# Fitting a minibinder to hydroxymethylpyrimidine kinase

How can a small helical protein hold a surface where acidic, basic and greasy side chains lie close together? This site on a Hyphomicrobiales hydroxymethylpyrimidine kinase poses that problem, and each polar group that a binder covers needs a partner to replace the water it loses.

Target sequence: MALRREPHVLVVGGSDSSGGAGIARDIETVSAFGLRSCLAITAVTVQTHSAVEHVKLVPSELVAAQMRAAFAANAVAAVKIGMIGTSAAVEAVGAVLVNRQVPVILDPVLASTSGRNLLADDAINMLRHDLMPICRLVTPNLVELAAFTGSSPAADEEGACRQAEELSRTVRTAVLVKGGHAQGTRCVDVLLQPNQPAVRFEAPRLPREMRGTGCMMASAVAASLALGASLEASVRQAKQHVFDALAGSKDIGPIS

Starting binder: MREKFRKRFRKKGEEGDSDGQYDLMMEARNYIADEFGLSDAQANELKLAEAQFRLDLRREPNYGSMTADEIADLTWDFLEKKAAEIKQ

Predicted complex (target, then binder):
Amino acid sequence: MALRREPHVLVVGGSDSSGGAGIARDIETVSAFGLRSCLAITAVTVQTHSAVEHVKLVPSELVAAQMRAAFAANAVAAVKIGMIGTSAAVEAVGAVLVNRQVPVILDPVLASTSGRNLLADDAINMLRHDLMPICRLVTPNLVELAAFTGSSPAADEEGACRQAEELSRTVRTAVLVKGGHAQGTRCVDVLLQPNQPAVRFEAPRLPREMRGTGCMMASAVAASLALGASLEASVRQAKQHVFDALAGSKDIGPIS
Amino acid sequence: MREKFRKRFRKKGEEGDSDGQYDLMMEARNYIADEFGLSDAQANELKLAEAQFRLDLRREPNYGSMTADEIADLTWDFLEKKAAEIKQ
Repeated sequence: MALRREPHVLVVGGSDSSGGAGIARDIETVSAFGLRSCLAITAVTVQTHSAVEHVKLVPSELVAAQMRAAFAANAVAAVKIGMIGTSAAVEAVGAVLVNRQVPVILDPVLASTSGRNLLADDAINMLRHDLMPICRLVTPNLVELAAFTGSSPAADEEGACRQAEELSRTVRTAVLVKGGHAQGTRCVDVLLQPNQPAVRFEAPRLPREMRGTGCMMASAVAASLALGASLEASVRQAKQHVFDALAGSKDIGPIS
Repeated sequence: MREKFRKRFRKKGEEGDSDGQYDLMMEARNYIADEFGLSDAQANELKLAEAQFRLDLRREPNYGSMTADEIADLTWDFLEKKAAEIKQ
């Protein structure tokens, strides 16, 4: 009897010693969707919940080797990419993925949740040119979106959507803008796809904070796509997952 | 449109603006997809093919000695040929 291979989500990203973000958060999220994870570590970081103290990047050829080994060992049904670090690593990751026929979700992390810059400036353009075009979805926040479009962060939802439409048109990849409404009682994310109308995802703003919600969002989308949902349904399921995690959190009040 | 792409690509090369050259490649891809009337699925196929083409081109032993004009011509020829194949 042939061995049946369980579907996996390949998580490409950095380790966060605090467990608040990074690979650990991704694994938890994928597991919550009933799937297994396989990993490619891009960096080992020394983090607390308030600071990044040290980052040791994994050589780009070793990142690629981990990815190839994960594909060889598993039925990979989706890929989630977080922290990469360098343009050499961006190129190496892209080279592994360009001929794989699996959905790739990019969380284009520029800085840690504690504010440390995690992506070299020269790598920002490499992400746009080499990696985003091979992705199913890119999930920038407002600061990241501005960086990828060579602009200042948008002041309102209309400006964020213009930047996202520009990026989506250029790379021909769907863009989910996280935090398109920075103030008020509602959290709004907007999905922009080439040649399609924008789709808004609203949720009540909870008086709670949690590190790693961006990681959770992207890995939840990857897991939902791996289960066969459409992109729009996957974003909706991912937003619900993040909302439920925040609602169940014992951490109270904003962390600015 | 080919000649406009070639001239702009050369200018970016003279300026040392490799990011601008990659932007022009993506613009050319989008233009050619529209010119061949590719569906969304077909345009996505061209996009992935162009991404693979760029990786292969950078791996060529003589890539470092190619002129901007040579890279532009190879790029445009690839895009037109691939779009035609996809449209069939």

All structures and all verdicts on binding here come from computation, with none measured. Each step alters the baseline, the best design so far. The binder has 88 residues and meets the site with helices 2 and 3; every residue numbered above 88 belongs to the target.

## Asp19 to Ser

Asp19, on helix 2, lies against the target's Asn125 and hydrogen-bonds to it, while its backbone bonds to His129. What happens when a hydroxyl replaces its carboxylate?

Predicted binding is far stronger, and Ser19 enters the baseline. Serine keeps those contacts and adds hydrogen bonds to Arg128 and His129. A small, neutral group that can both donate and accept probably fits this polar cluster more easily.

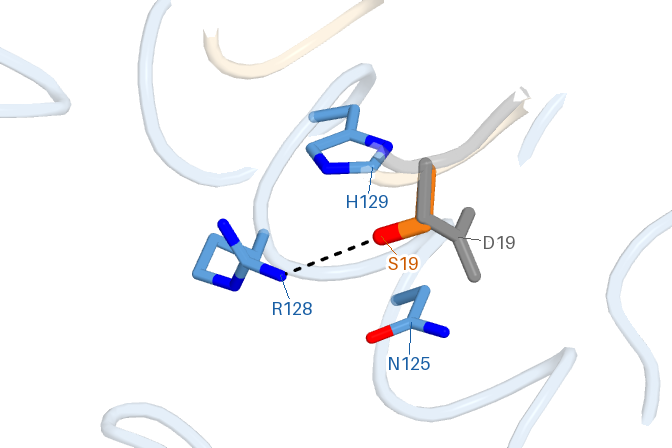
Asp19 to Ser beside Asn125, Arg128 and His129, with the old side chain gray, the new one orange and target residues blue. Dashes in these pictures mark polar contacts in a single prediction; only those that persist from model to model count as bonds in the text.

## Asp23 to Tyr, Arg29 to Asp and Arg58 to Lys

Asp23 pairs with the target's Arg128 and hydrogen-bonds to His129. Arg29 bonds to the Thr170 backbone and rests on Arg172, while Arg58 forms salt bridges with Glu91 and Asp130. How does changing all three play out?

The variant ranks far lower and is dropped. It has no reliable modelled pose, so no single substitution can be blamed.

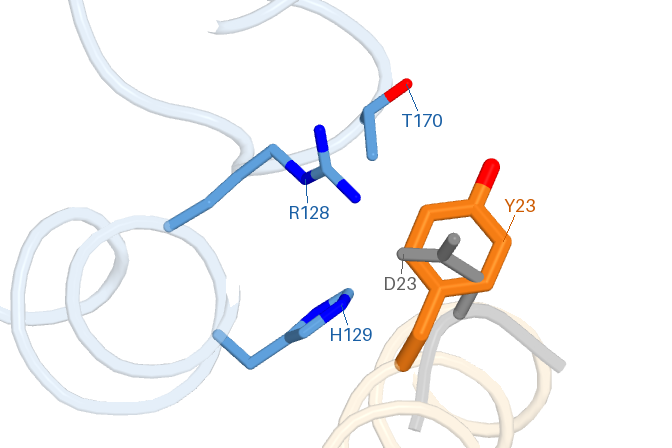
Asp23 to Tyr, with the target's Arg128, His129 and Thr170.

## Phe9 to Val, Arg29 to Ala and Asn44 to Asp

Phe9, on helix 1, and Asn44, on helix 3, make no lasting target contact; Arg29 touches Thr170 and Arg172. What does this combination do?

It is predicted to bind much worse, with no dependable placement, and the baseline stays. Losing Arg29's hydrogen bond is one possible cause, though shrinking Phe9 could also disturb the binder's fold.

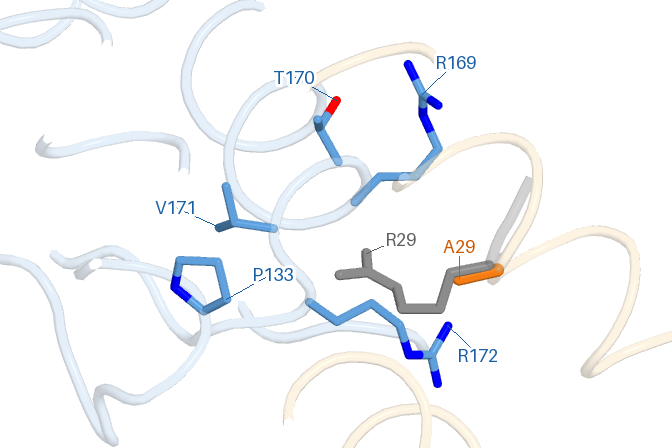
Arg29 to Ala, laid onto the earlier design's pose, with target Pro133 and Arg169 through Arg172.

## Tyr22 to Thr

Tyr22, on helix 2, rests against the target's His129. How does a shorter hydroxyl-bearing residue compare?

It is a poorer predicted binder, so tyrosine remains. Thr22 makes no persistent contact. Binder Glu27 gains a salt bridge with Arg169, but Ser19 loses its bond to Arg128 and its packing on Asn125, and Lys47 its bond to Thr173. The ring may help seat the whole helix.

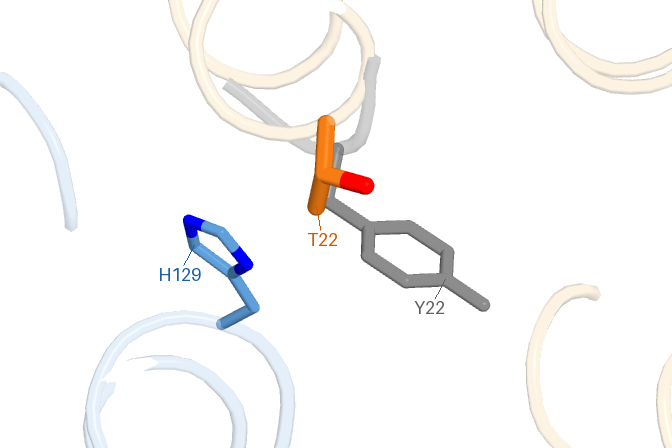
Tyr22 to Thr, next to the target's His129.

## Ser19 to Arg

Ser19 hydrogen-bonds to the target's Asn125, Arg128 and His129. What would a long cation do here?

The variant scores far below the baseline and is set aside. Arg19 lies against the same residues and reaches the Phe148 backbone, but gives up serine's hydrogen bonds and brings positive charge close to Arg128. Both effects probably count against it.

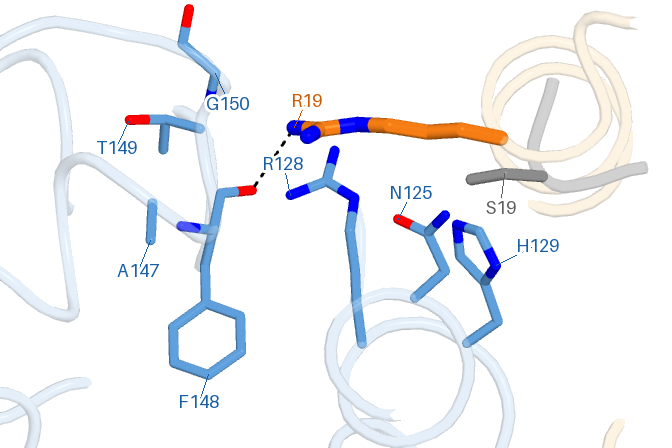
Ser19 to Arg, with target Asn125, Arg128, His129 and Ala147 through Gly150.

## Ser19 to Leu, Met26 to Asn and Arg29 to Asp

Along helix 2, Ser19 bonds to the polar cluster, Met26 covers the target's His129, Thr170 and Val171 in the starting model, and Arg29 touches Thr170 and Arg172. What comes of rearranging this face's polarity?

Predicted binding is much weaker, and none of the substitutions is kept. No trustworthy pose emerges. Leucine cannot make serine's side-chain hydrogen bonds, but its share of the loss is unknown.

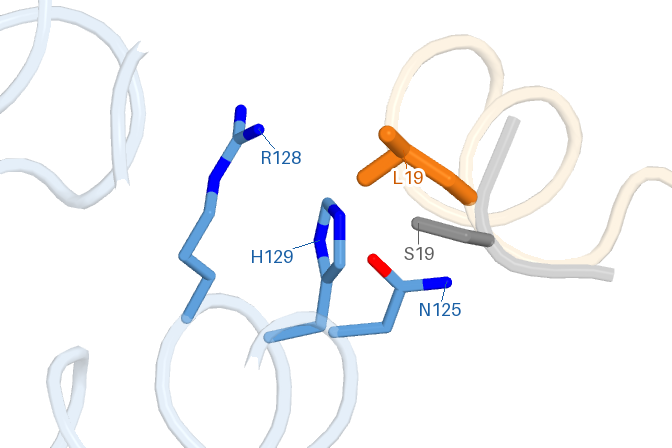
Ser19 to Leu, among the target's Asn125, Arg128 and His129.

## Tyr22 to His and Gln52 to Ser

Tyr22 lies on the target's His129, while Gln52, on helix 3, touches Val98 and hydrogen-bonds to Asn99. How do smaller polar residues fare?

The pair ranks far lower, leaving the baseline unchanged. His22 still meets His129 and adds a hydrogen bond; Ser52 touches Val98 but no longer reaches Asn99. That lost bond may contribute, though the contacts hardly explain so large a drop.

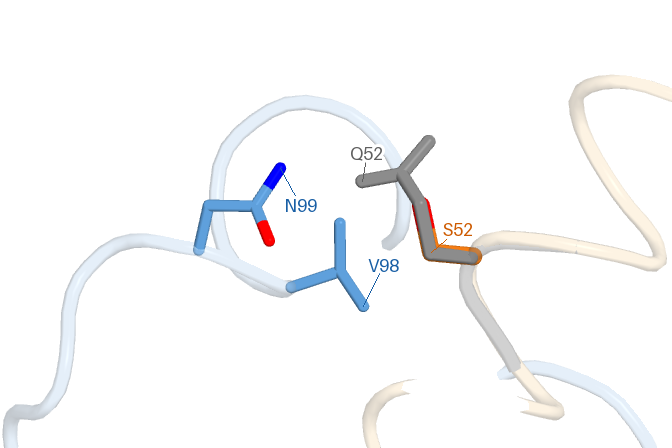
Gln52 to Ser, with the target's Val98 and Asn99.

## Asn44 to Asp and Ala51 to Leu

On helix 3, Asn44 has no regular partner, and Ala51 only grazes the target's Val98 and Ile134. What follows from adding charge and bulk?

This design is predicted to bind better and becomes the baseline. Asp44 forms a salt bridge with Arg172, Leu51 settles against Val98, Asp130 and Ile134, and the backbone of binder Asp40 now bonds to Arg172. The Lys47–Thr173 bond goes, as does packing by Leu48 on Ile134 and Gln52 on Val98. Charge pairing and fuller hydrophobic burial are both plausible causes, and this step cannot separate them.

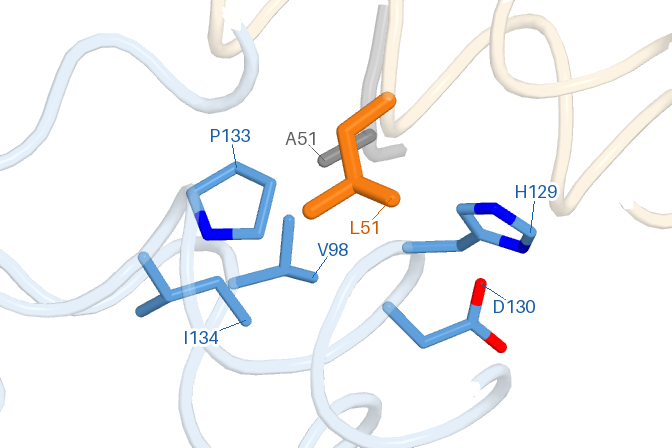
Ala51 to Leu, with target Val98, His129, Asp130, Pro133 and Ile134.

## Tyr22 to Val and Arg58 to His

Tyr22 contacts the target's His129, and Arg58 pairs with Asp130. Where do valine and histidine leave the design?

It scores far below the baseline and is discarded. Val22 still touches His129, but His58 trades the salt bridge for a hydrogen bond to Glu91, and Ser19 loses its bonds to Arg128 and His129. As with Thr22, removing the ring may unsettle Ser19.

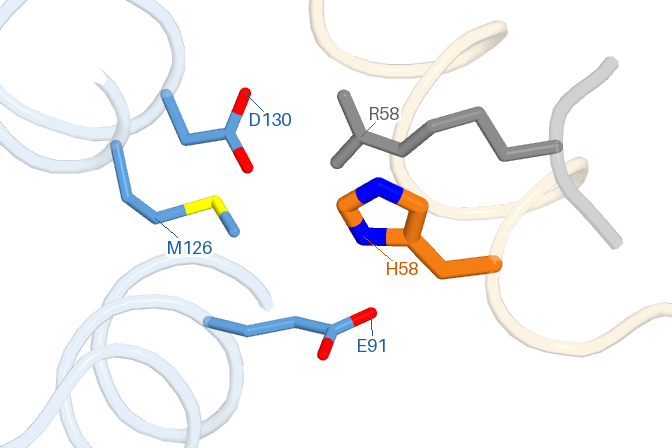
Arg58 to His, with the target's Glu91, Met126 and Asp130.

## Arg58 to Trp

Arg58, on helix 3, makes a salt bridge with the target's Asp130. How does a broad aromatic ring compare?

The variant is a far poorer predicted binder, with no convincing pose, so arginine stays. Tryptophan is rigid and uncharged, and probably suits this acidic patch less well than a long, flexible cation.

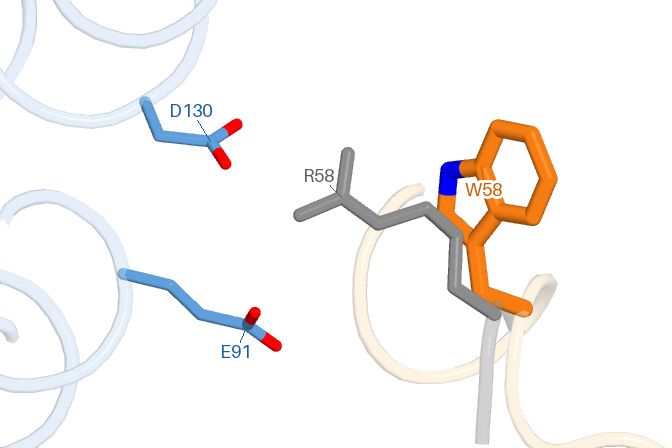
Arg58 to Trp, near the target's Glu91 and Asp130.

## Asp40 to Ala, Ala43 to Leu and Leu51 to Asn

Asp40 holds the target's Arg172 through a salt bridge and a backbone bond, and Ala43 sits against that arginine. Leu51 covers Val98, Asp130 and Ile134. What if polar and nonpolar groups are redistributed?

Predicted binding is far weaker, and the baseline stands. The model cannot place this variant with confidence. Lost charge, crowding at Arg172 or an amide on a greasy patch could each be responsible.

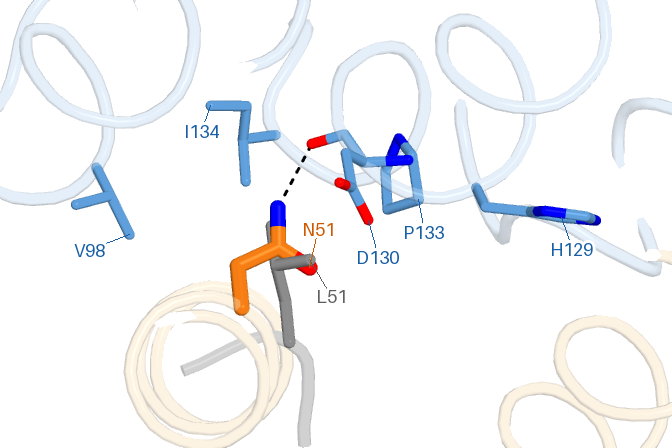
Leu51 to Asn, with target Val98, His129, Asp130, Pro133 and Ile134.

## Lys7 to Glu, Leu55 to Met and Glu60 to Arg

Lys7, on helix 1, and Glu60, in a loop, have no consistent target partners. Leu55, on helix 3, now just brushes Val98 and Asp130. Do two charge reversals and a longer side chain matter?

The design ranks higher, and all three are carried forward. Met55 spreads across Gly94, Ala95, Val98 and Asp130, while Glu7 and Arg60 still lack steady contacts. Methionine's flexible reach is the likeliest explanation, but the charge changes could act indirectly.

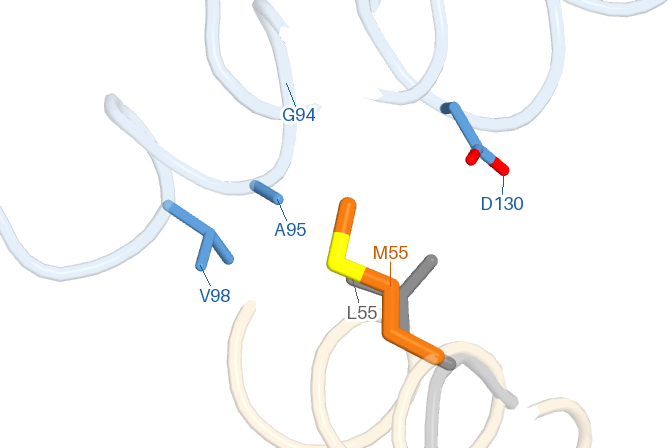
Leu55 to Met, with the target's Gly94, Ala95, Val98 and Asp130.

## Asp23 to Arg

Asp23 forms a salt bridge with the target's Arg128 and a hydrogen bond with His129. What does the opposite charge bring?

The variant is predicted to bind worse, and aspartate is retained. Arg23 finds a salt bridge with Glu166 but sits close to Arg128. The new pairing apparently fails to offset that repulsion and the lost bonds.

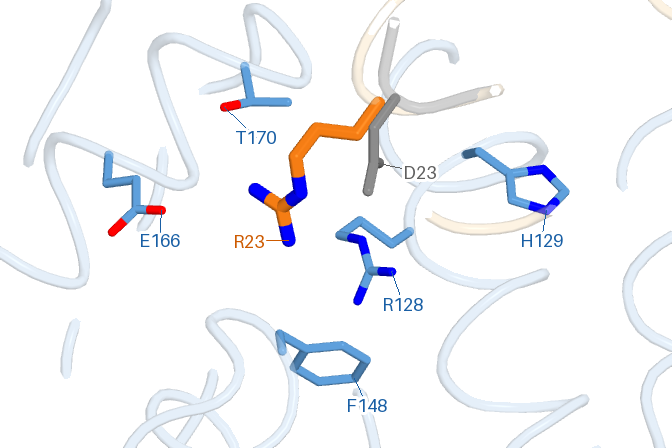
Asp23 to Arg, with target Arg128, His129, Phe148, Glu166 and Thr170.

## Met26 to Phe

Met26 now rests only on the target's His129. What difference does a ring make?

Phe26 scores below the baseline and is not adopted, although it touches Pro133 and Thr170 as well as His129. The contacts do not explain this; perhaps the rigid ring fits less comfortably than methionine.

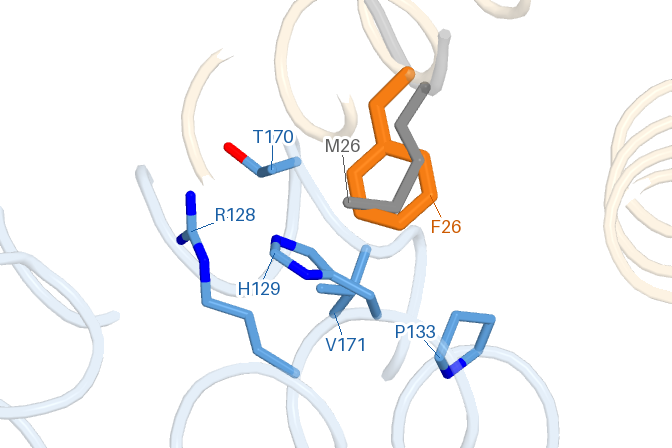
Met26 to Phe, with target Arg128, His129, Pro133, Thr170 and Val171.

## Tyr22 to Phe and Lys47 to Tyr

Tyr22 lies against the target's His129. Lys47, on helix 3, runs along Pro133 and Arg172 and hydrogen-bonds to their backbones. How does this aromatic pair perform?

It ranks much lower, has no credible pose and is dropped. Phenylalanine keeps the ring, so suspicion falls more on losing lysine's amine, though neither substitution is tested alone.

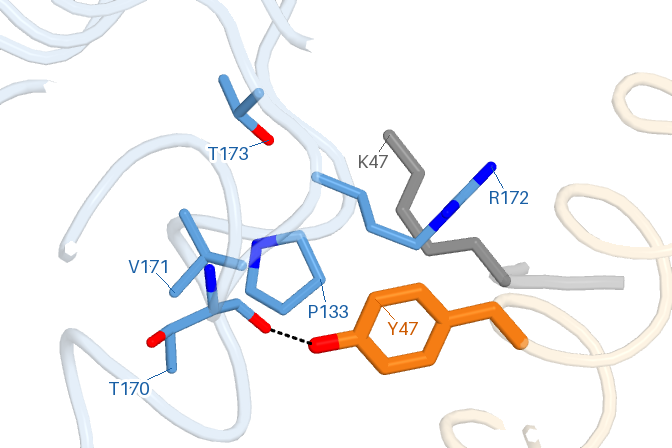
Lys47 to Tyr, with target Pro133 and Thr170 through Thr173.

## Ala43 to Arg and Arg58 to Ala

Ala43 nestles against the target's Arg172, and Arg58 bridges Glu91 and Asp130. What does moving the positive charge along helix 3 do?

The result is a much poorer predicted binder whose placement is uncertain, and the baseline holds. The swap probably brings like charges together at one end while abandoning the acids at the other.

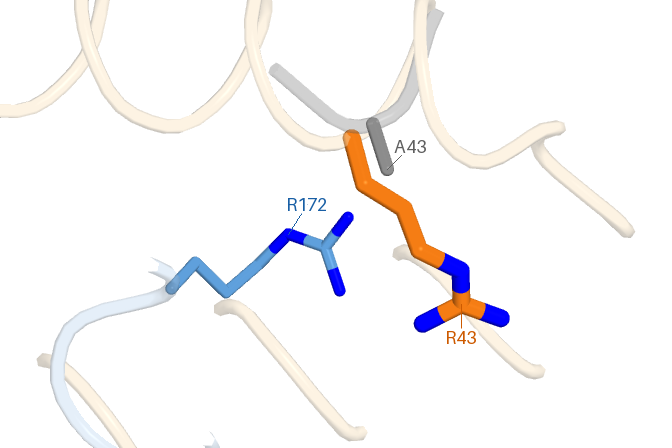
Ala43 to Arg, beside the target's Arg172.

## Asp44 to Gln and Lys47 to Arg

Asp44 pairs with the target's Arg172, and Lys47 bonds to the Pro133 and Arg172 backbones. How do chemically related replacements behave?

Predicted binding is far weaker, so neither is kept. Gln44 has no stable contact, and Arg47 merely leans on Arg172. Binder Asp40 loses its bonds to Arg172 and Asn195, while Asn30 gains packing on Arg172 and Leu48 on Ile134. That packing seems a poor exchange for the polar network.

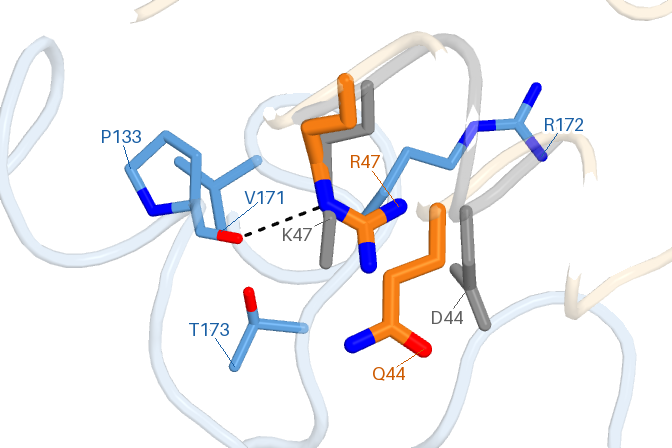
Lys47 to Arg and Asp44 to Gln, with target Pro133, Val171, Arg172 and Thr173.

## What this target asks of a binder

The best design carries Glu7, Ser19, Asp44, Leu51, Met55 and Arg60. It is predicted to bind far better than the start, with a confidently modelled interface.

Final binder: MREKFRERFRKKGEEGDSSGQYDLMMEARNYIADEFGLSDAQADELKLAELQFRMDLRRRPNYGSMTADEIADLTWDFLEKKAAEIKQ

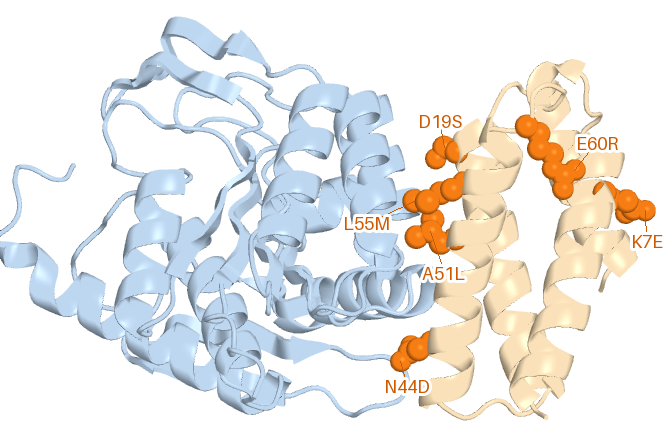
The final complex, with the target pale blue, the binder pale orange and side chains that differ from the start as orange spheres.

On helix 2, the predictions favor a small hydroxyl at position 19 for the target's Asn125, Arg128 and His129, and an acid at 23 for Arg128. They prefer tyrosine at 22 and flexible methionine at 26 over His129. Arg29 and Asn30 add hydrogen bonds to the Thr170 and Arg169 backbones.

On helix 3, the favored arrangement surrounds the target's Arg172 with acids at 40 and 44, a small residue at 43 and a backbone-bonding lysine at 47. Leu51 and Met55 cover the hydrophobic patch around Val98, Gln52 reaches Asn99, Arg54 pairs with Asp130, and Arg58 with both Asp130 and Glu91. Much of this rests on combined substitutions, so individual contributions remain uncertain.

The predictions argue against positive charge near the target's Arg128, against shrinking Tyr22 or replacing Arg58, and against breaking up the network around Arg172. They also warn against assuming that a side chain is better simply because it touches more of the target.